The target is an HPt domain-containing protein from Thiothrix.

Target sequence: MTAHSPINATTYAELQEIMADEFAEIIDFFITDTESSLKLLQHCVDTQDSAQVGTICHKLKSSSKIIGAFELAEFTRLLEDYKDHQNQTAAALHISQMREEFSRVLTWLKQQPAIA

Starting nanobody, numbered sequentially along the chain: QVQLQESGGGLVQAGGSLRLSCTTSGRTDMVGGISWFRQAPGEEREFVGAIIHDYSRTYYADSVKGRFTISRDNAKNTFYLQMNSLKTEDTAVYYCAAFDVDLRHGGPTSKVYWGQGTQVTVSS

Folding the sequences together gives this model.
Amino acid sequence: MTAHSPINATTYAELQEIMADEFAEIIDFFITDTESSLKLLQHCVDTQDSAQVGTICHKLKSSSKIIGAFELAEFTRLLEDYKDHQNQTAAALHISQMREEFSRVLTWLKQQPAIA
Amino acid sequence: QVQLQESGGGLVQAGGSLRLSCTTSGRTDMVGGISWFRQAPGEEREFVGAIIHDYSRTYYADSVKGRFTISRDNAKNTFYLQMNSLKTEDTAVYYCAAFDVDLRHGGPTSKVYWGQGTQVTVSS
Repeated sequence: MTAHSPINATTYAELQEIMADEFAEIIDFFITDTESSLKLLQHCVDTQDSAQVGTICHKLKSSSKIIGAFELAEFTRLLEDYKDHQNQTAAALHISQMREEFSRVLTWLKQQPAIA
Repeated sequence: QVQLQESGGGLVQAGGSLRLSCTTSGRTDMVGGISWFRQAPGEEREFVGAIIHDYSRTYYADSVKGRFTISRDNAKNTFYLQMNSLKTEDTAVYYCAAFDVDLRHGGPTSKVYWGQGTQVTVSS
């Protein structure tokens, strides 16, 4: 067991409370959208499209926070800074951190009864 | 602190329409969304629909799809539930709830806020 859950259980339960029967659809959309966003972010960093990186990160940061994935949201916020500094080495690190954390989030989500 | 005030409930004939409002106030950077619930006497609270702020996506319970629509005003502090083709089964107290995630003070926190409800009565 990790020393730190990738999802804040209280925040996750609060989202489930307000979304009720639509909760699974929200989680499925988050997964699909995040997978697509990570591919697009890699492309945008490779082509130095810093404005688009900022736009994608802003959206993904918010969706990560909503489900309680606060560490993923923090790595996303760090990549968002690419719009200001355009440091390719930092961006590569932050994308790698986001991919690793997203993998931890996916594993945690698959262990939940309502999502399986 | 987020404050919620529902309004627009009342008595309407079956087949009619009503529009409910949920006005948010207080100082908050809302990240999550707004949900509508309803509760008839002696029944459990039932999800009606929701709007997720950052995605601009709407979600509806099967029982209201095609009849109810959620929208938001330009000032982003009022959310609407447009209820069309109302049925007697729609009679309930309707509540709005806000989900907010705040990262500014002492680390991440989240909270759900509820309004006090507005009565909708659909007569046959």

All the structures and effects we discuss are computed predictions, and none has been checked by experiment.

Our first mutant is G33→L, in the binder's CDR1, where the glycine makes no steady contact with the target. The substitution is predicted to render the binder more potent. The leucine rests against target I18, probably filling space that glycine leaves empty, and this mutant becomes the running best.

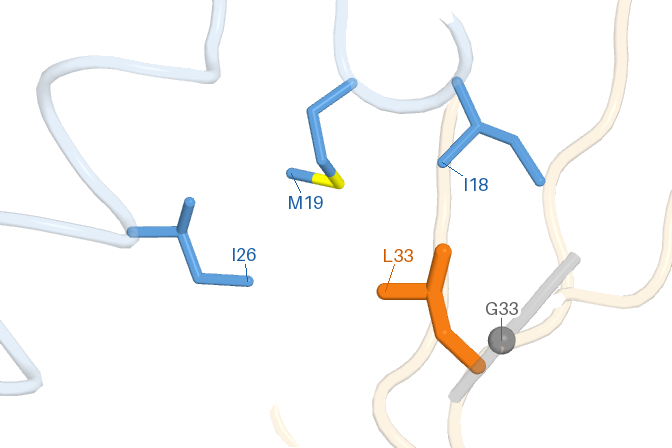
G33→L beside target I18, M19 and I26, with the old side chain gray, the new one orange and target residues blue. These views use one predicted model apiece and draw its polar contacts as dashes; the description keeps to bonds found in a majority of the models.

Over in CDR3, V101→D replaces a valine that lies against target K65 and F70. Introducing it sharply decreases predicted affinity. The aspartate forms a salt bridge with K65 and a hydrogen bond to target S62, but leaves F70. Those attractive polar contacts may not repay the cost of stripping water from a charge.

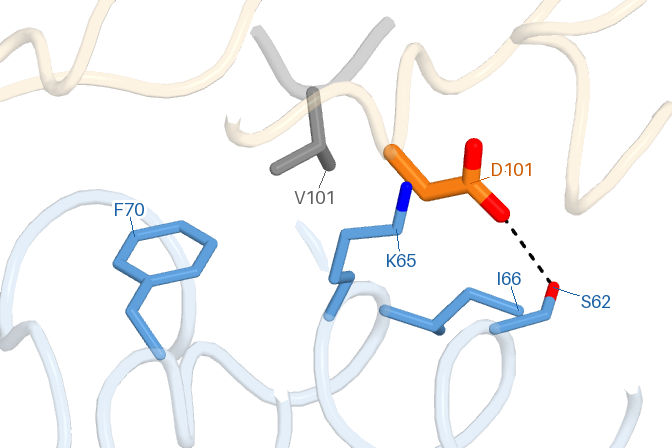
V101→D with target S62, K65, I66 and F70.

F99→W enlarges a CDR3 ring that touches target T11, E14, L15 and I66. In the model, it appears highly detrimental to binding. Tryptophan reaches target I18 but loses I66, and binder S35 loses its hydrogen bond to the I18 backbone. The larger ring seems to unseat its neighbours.

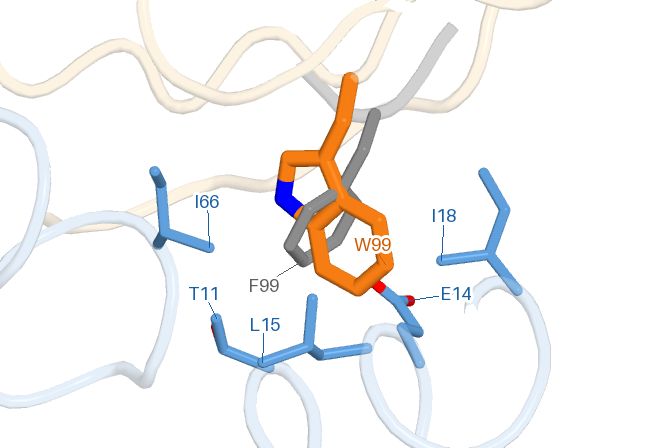
F99→W among target T11, E14, L15, I18 and I66.

L103→Y changes a CDR3 leucine resting on target K65 and F70. The binder is predicted to be neither more nor less potent. Tyrosine keeps both partners, so its ring and hydroxyl apparently add little, and we keep leucine.

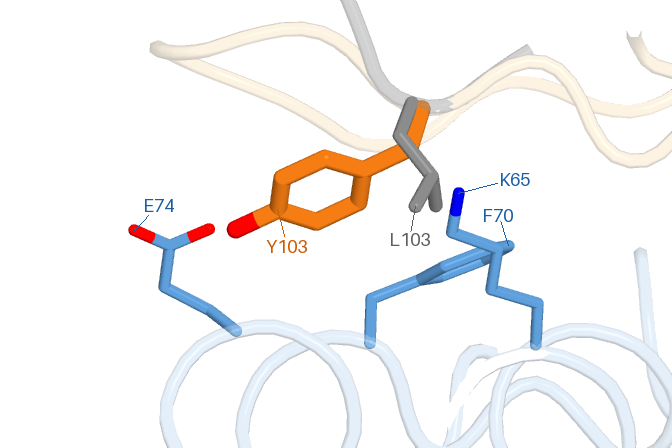
L103→Y near target K65, F70 and E74.

Now take a pair, Y59→N/F99→W. The CDR2 tyrosine covers target M19, E22, E25 and I26, while the phenylalanine meets T11, E14, L15 and I66. Introducing both greatly lowers predicted affinity. The model cannot place this binder reliably, so we have no contacts to interpret. Tryptophan is already damaging alone, which leaves the asparagine's share unknown.

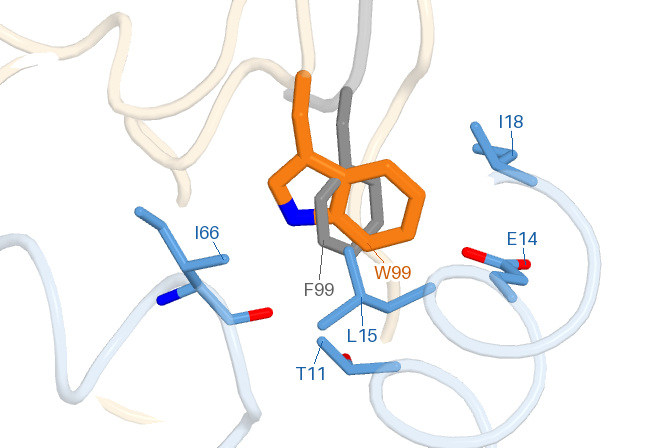
F99→W, one of the pair, with target T11, E14, L15, I18 and I66.

S110→Y replaces a CDR3 serine that hydrogen-bonds to target T11 and E14. It appears very harmful to computed binding. Tyrosine touches both residues but bonds to neither, and binder S35 lets go of target I18. Presumably the hydroxyl needs a short side chain to sit at the right distance.

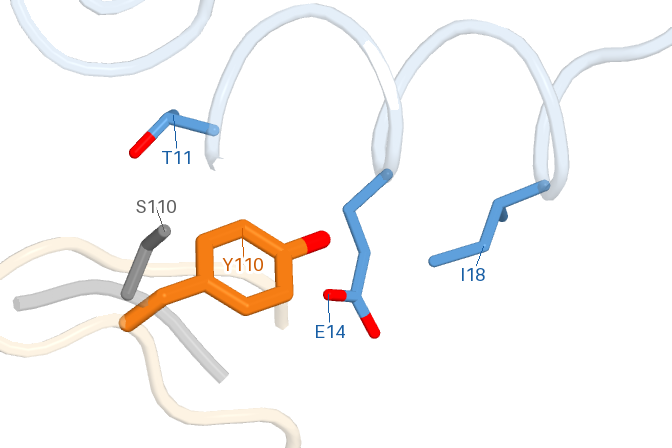
S110→Y beside target T11, E14 and I18.

Y59→T shortens the CDR2 side chain spanning target M19, E22, E25 and I26. This renders the binder far less potent in the prediction. Threonine offers a hydrogen bond to E25 but none of the ring's packing, and across the interface binder V101 and L103 leave target F70. The broad ring may help orient the whole nanobody.

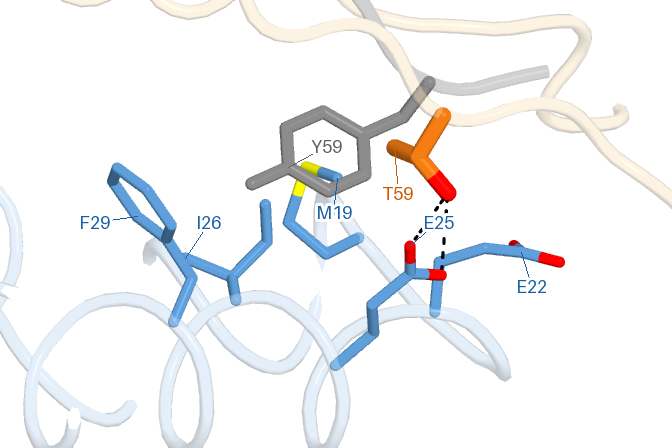
Y59→T with target M19, E22, E25, I26 and F29.

Back in CDR1, L33→M exchanges the leucine that leans on target I18. Introducing methionine cuts predicted affinity substantially. It contacts target I66 instead, and binder S35 loses its hold on I18. Being hydrophobic seems insufficient here, and leucine's branched shape probably fits better.

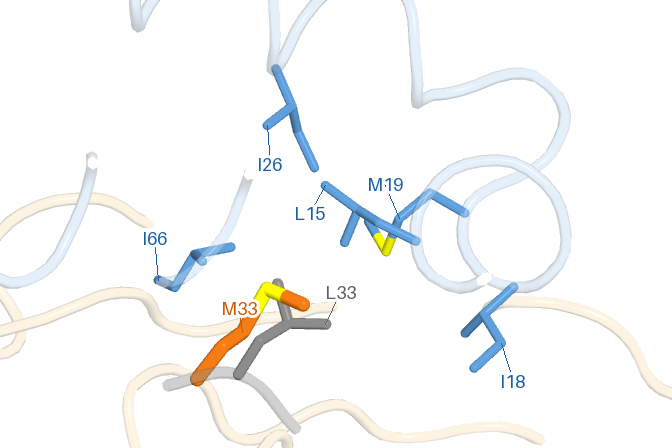
L33→M among target L15, I18, M19, I26 and I66.

D54→E lengthens a CDR2 aspartate that touches and hydrogen-bonds to target S62. It appears beneficial to modelled binding. Glutamate still touches S62 but bonds to target H58. Nearby, binder I52 and Y55 gain contact with target F29, and Y55 also with target D33. The extra reach may let the loop settle more snugly, and E54 joins L33 in the running best.

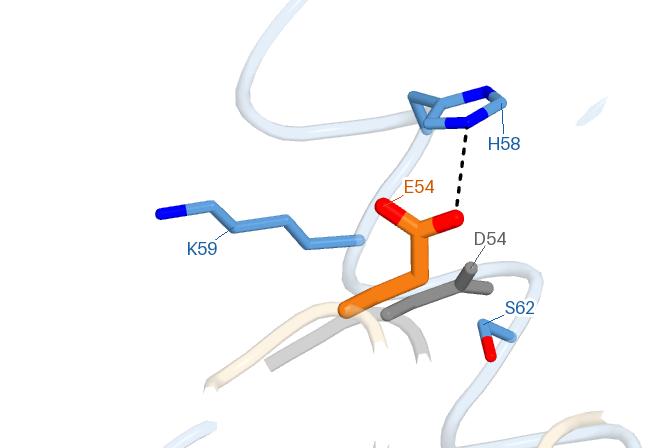
D54→E next to target H58, K59 and S62.

F99→L removes the CDR3 ring, which now contacts target T11, E14, L15, I18 and I66. The substitution leaves predicted potency about the same. Leucine retains E14, L15 and I66, while binder L33 picks up I66 as well. The site seems to tolerate a smaller hydrophobic residue much better than a larger one. Phenylalanine stays.

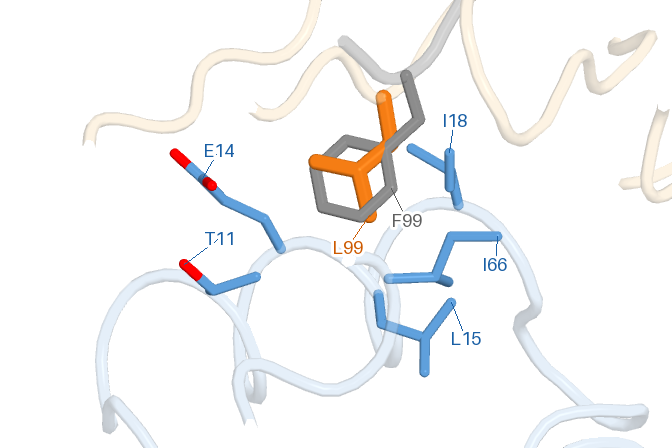
F99→L with target T11, E14, L15, I18 and I66.

H53→I/V101→A changes a CDR2 histidine with no steady target contact, along with the CDR3 valine on target K65 and F70. Introducing the pair increases predicted affinity. Isoleucine makes no steady contact either, and alanine only grazes the target, but binder D102 gains a salt bridge to K65. A smaller neighbour might make room for that bridge, although we cannot credit either substitution separately. Both enter the running best.

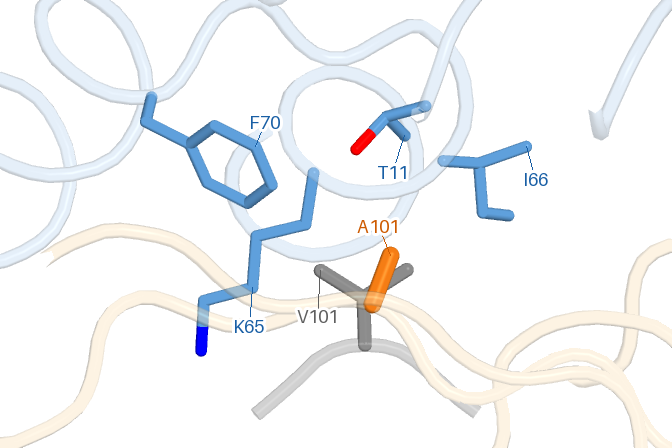
V101→A, one of the pair, near target T11, K65, I66 and F70.

L103→F replaces the CDR3 leucine, whose partner is now target F70. It appears inconsequential for predicted binding. The new ring only brushes F70, suggesting no useful stacking, so we again keep leucine.

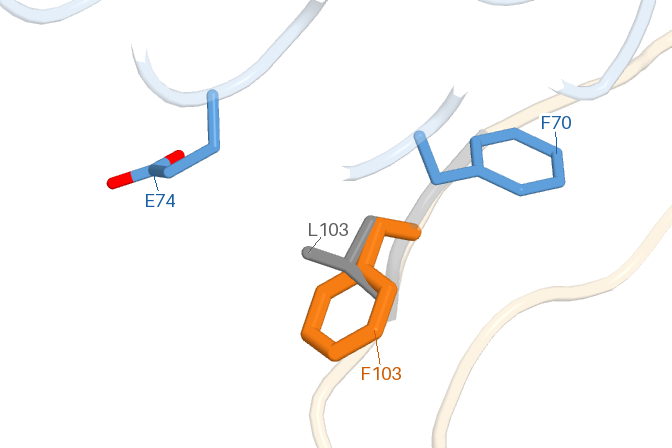
L103→F beside target F70 and E74.

R57→W/D102→L replaces the CDR2 arginine lying on target F29 and the CDR3 aspartate paired with target K65. Together they are predicted to render the binder much less potent. Tryptophan stays on F29, while leucine gives up K65 and merely skims target F70. Binder S35 also loses its hydrogen bond. The missing salt bridge is a plausible cause, but the tryptophan may contribute.

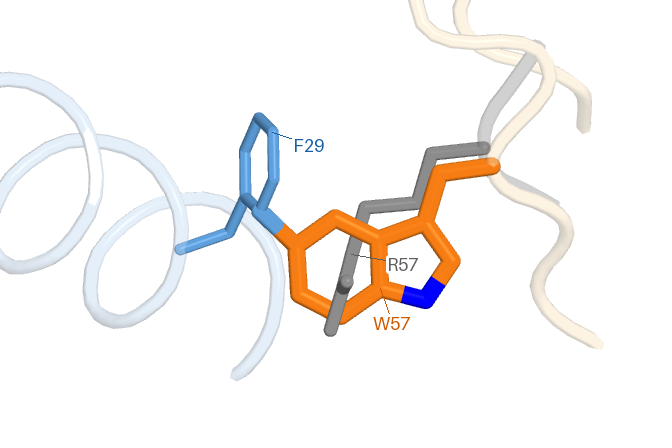
R57→W, one of the pair, with target F29.

Y55→S trims a CDR2 tyrosine that sits against target F29, D33, K59 and S63, hydrogen-bonding to D33 and the K59 backbone. Introducing serine decreases predicted affinity. It makes no lasting contact, and binder I52 slips off F29. Serine keeps a hydroxyl, but probably cannot deliver it without the ring's reach.

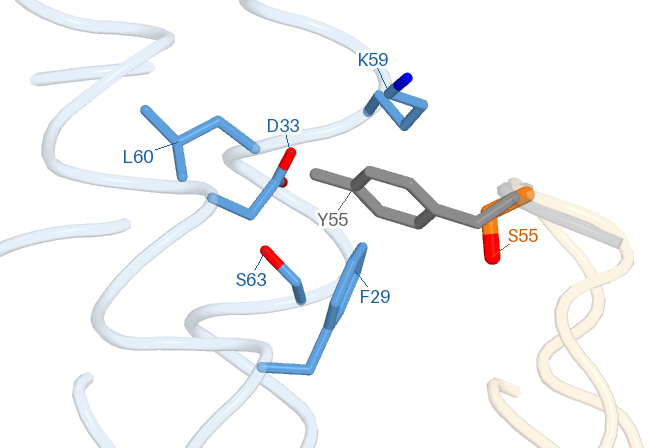
Y55→S among target F29, D33, K59, L60 and S63.

A101→D puts a charge where the CDR3 alanine lightly touches target T11, K65, I66 and F70. It appears detrimental to modelled binding. The aspartate bonds to target S62 and contacts K65 and I66, but binder D102 loses its salt bridge and S35 its hydrogen bond. On both backgrounds, then, an acid here seems to cost more than it gains.

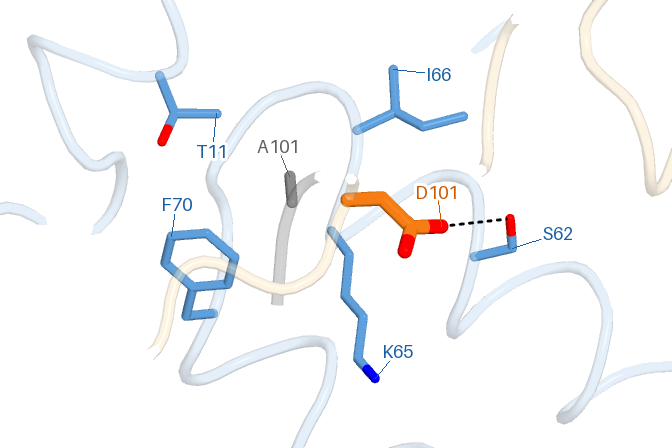
A101→D with target T11, S62, K65, I66 and F70.

V31→I enlarges a CDR1 valine that has no steady target contact in the running best. The binder comes out neither more nor less potent in the model. Isoleucine finds no partner either, which likely explains the indifference, and valine stays.

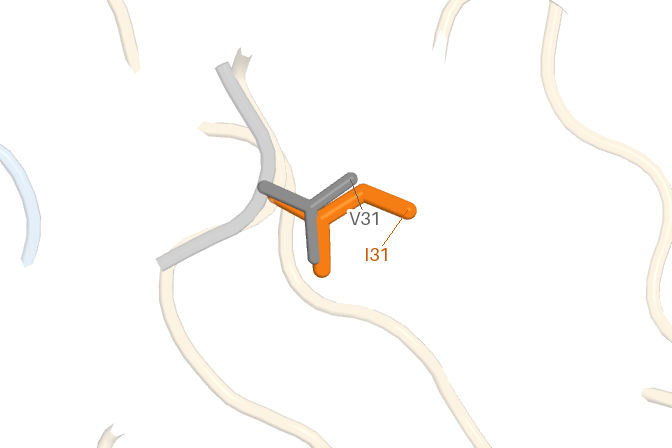
V31→I, with no target residue close enough to be drawn.

R57→L removes the charge from the CDR2 position resting on target F29. Introducing it leaves predicted affinity essentially unchanged. Leucine also lies on F29, suggesting that this contact relies on the side chain's hydrocarbon portion. The running best keeps arginine.

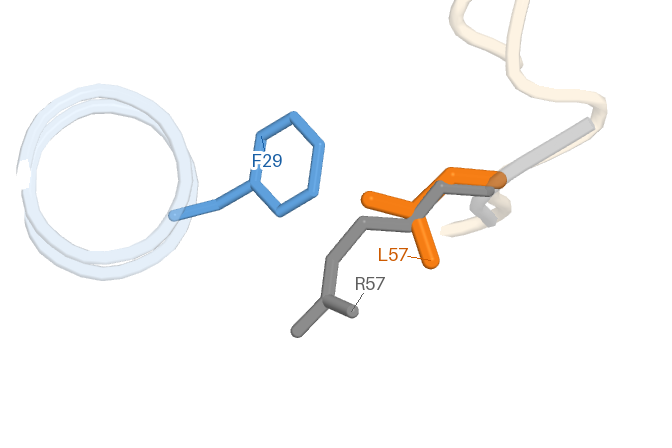
R57→L beside target F29.

E54→T/L103→F changes the CDR2 glutamate that bonds to target H58 and touches K59 and S62, plus the CDR3 leucine on target F70. The pair appears severely detrimental to predicted binding. Threonine retains only S62, phenylalanine stays on F70, and binder S35 loses its hydrogen bond. Since L103→F alone is neutral, the likely cause is threonine, which seems too short to reach H58.

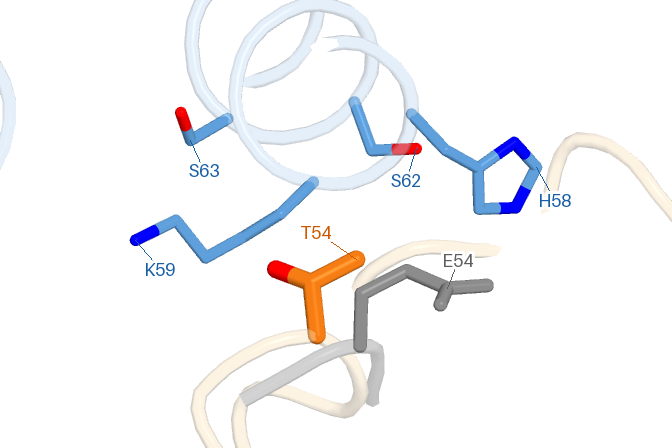
E54→T, one of the pair, near target H58, K59, S62 and S63.

The best design overall therefore carries G33→L/H53→I/D54→E/V101→A. It is predicted to bind far better than the starting nanobody, and its interface is modelled with confidence.

Its sequence: QVQLQESGGGLVQAGGSLRLSCTTSGRTDMVGLISWFRQAPGEEREFVGAIIIEYSRTYYADSVKGRFTISRDNAKNTFYLQMNSLKTEDTAVYYCAAFDADLRHGGPTSKVYWGQGTQVTVSS

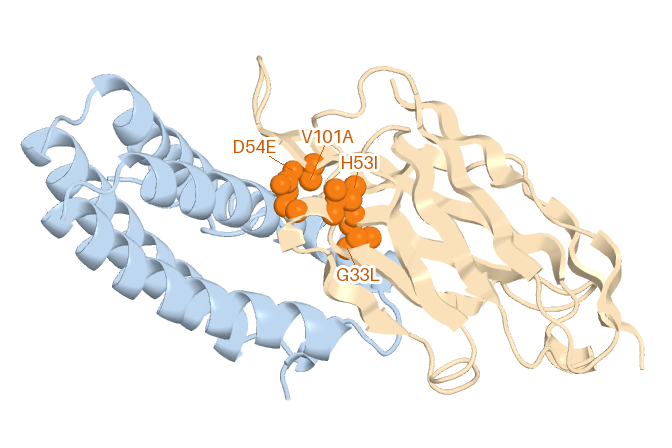
The whole final complex, with the target pale blue, the binder pale orange and side chains that differ from the start as orange spheres.

So what does this target want from a binder? The predictions favor a well-fitted hydrophobic cover over target I18 and M19, supplied by binder L33, F37, F47 and A50, with S35 bonding to the I18 backbone. That bond disappears in many of the poorer mutants. In CDR2, they favor tyrosines at 55 and 59 for broad contact, and a glutamate at 54 that reaches target H58. In CDR3, they favor phenylalanine or leucine at 99, a small hydrogen-bonding serine at 110, and probably an aspartate at 102 to pair with target K65. Alanine at 101 is favored in combination with isoleucine at 53.

Binder positions 31, 57 and 103 tolerate the single hydrophobic substitutions tried, without gaining from them. What the predictions advise against is extra bulk at 99 or 110, glycine or methionine at 33, aspartate at 101, and short side chains at 54, 55 or 59.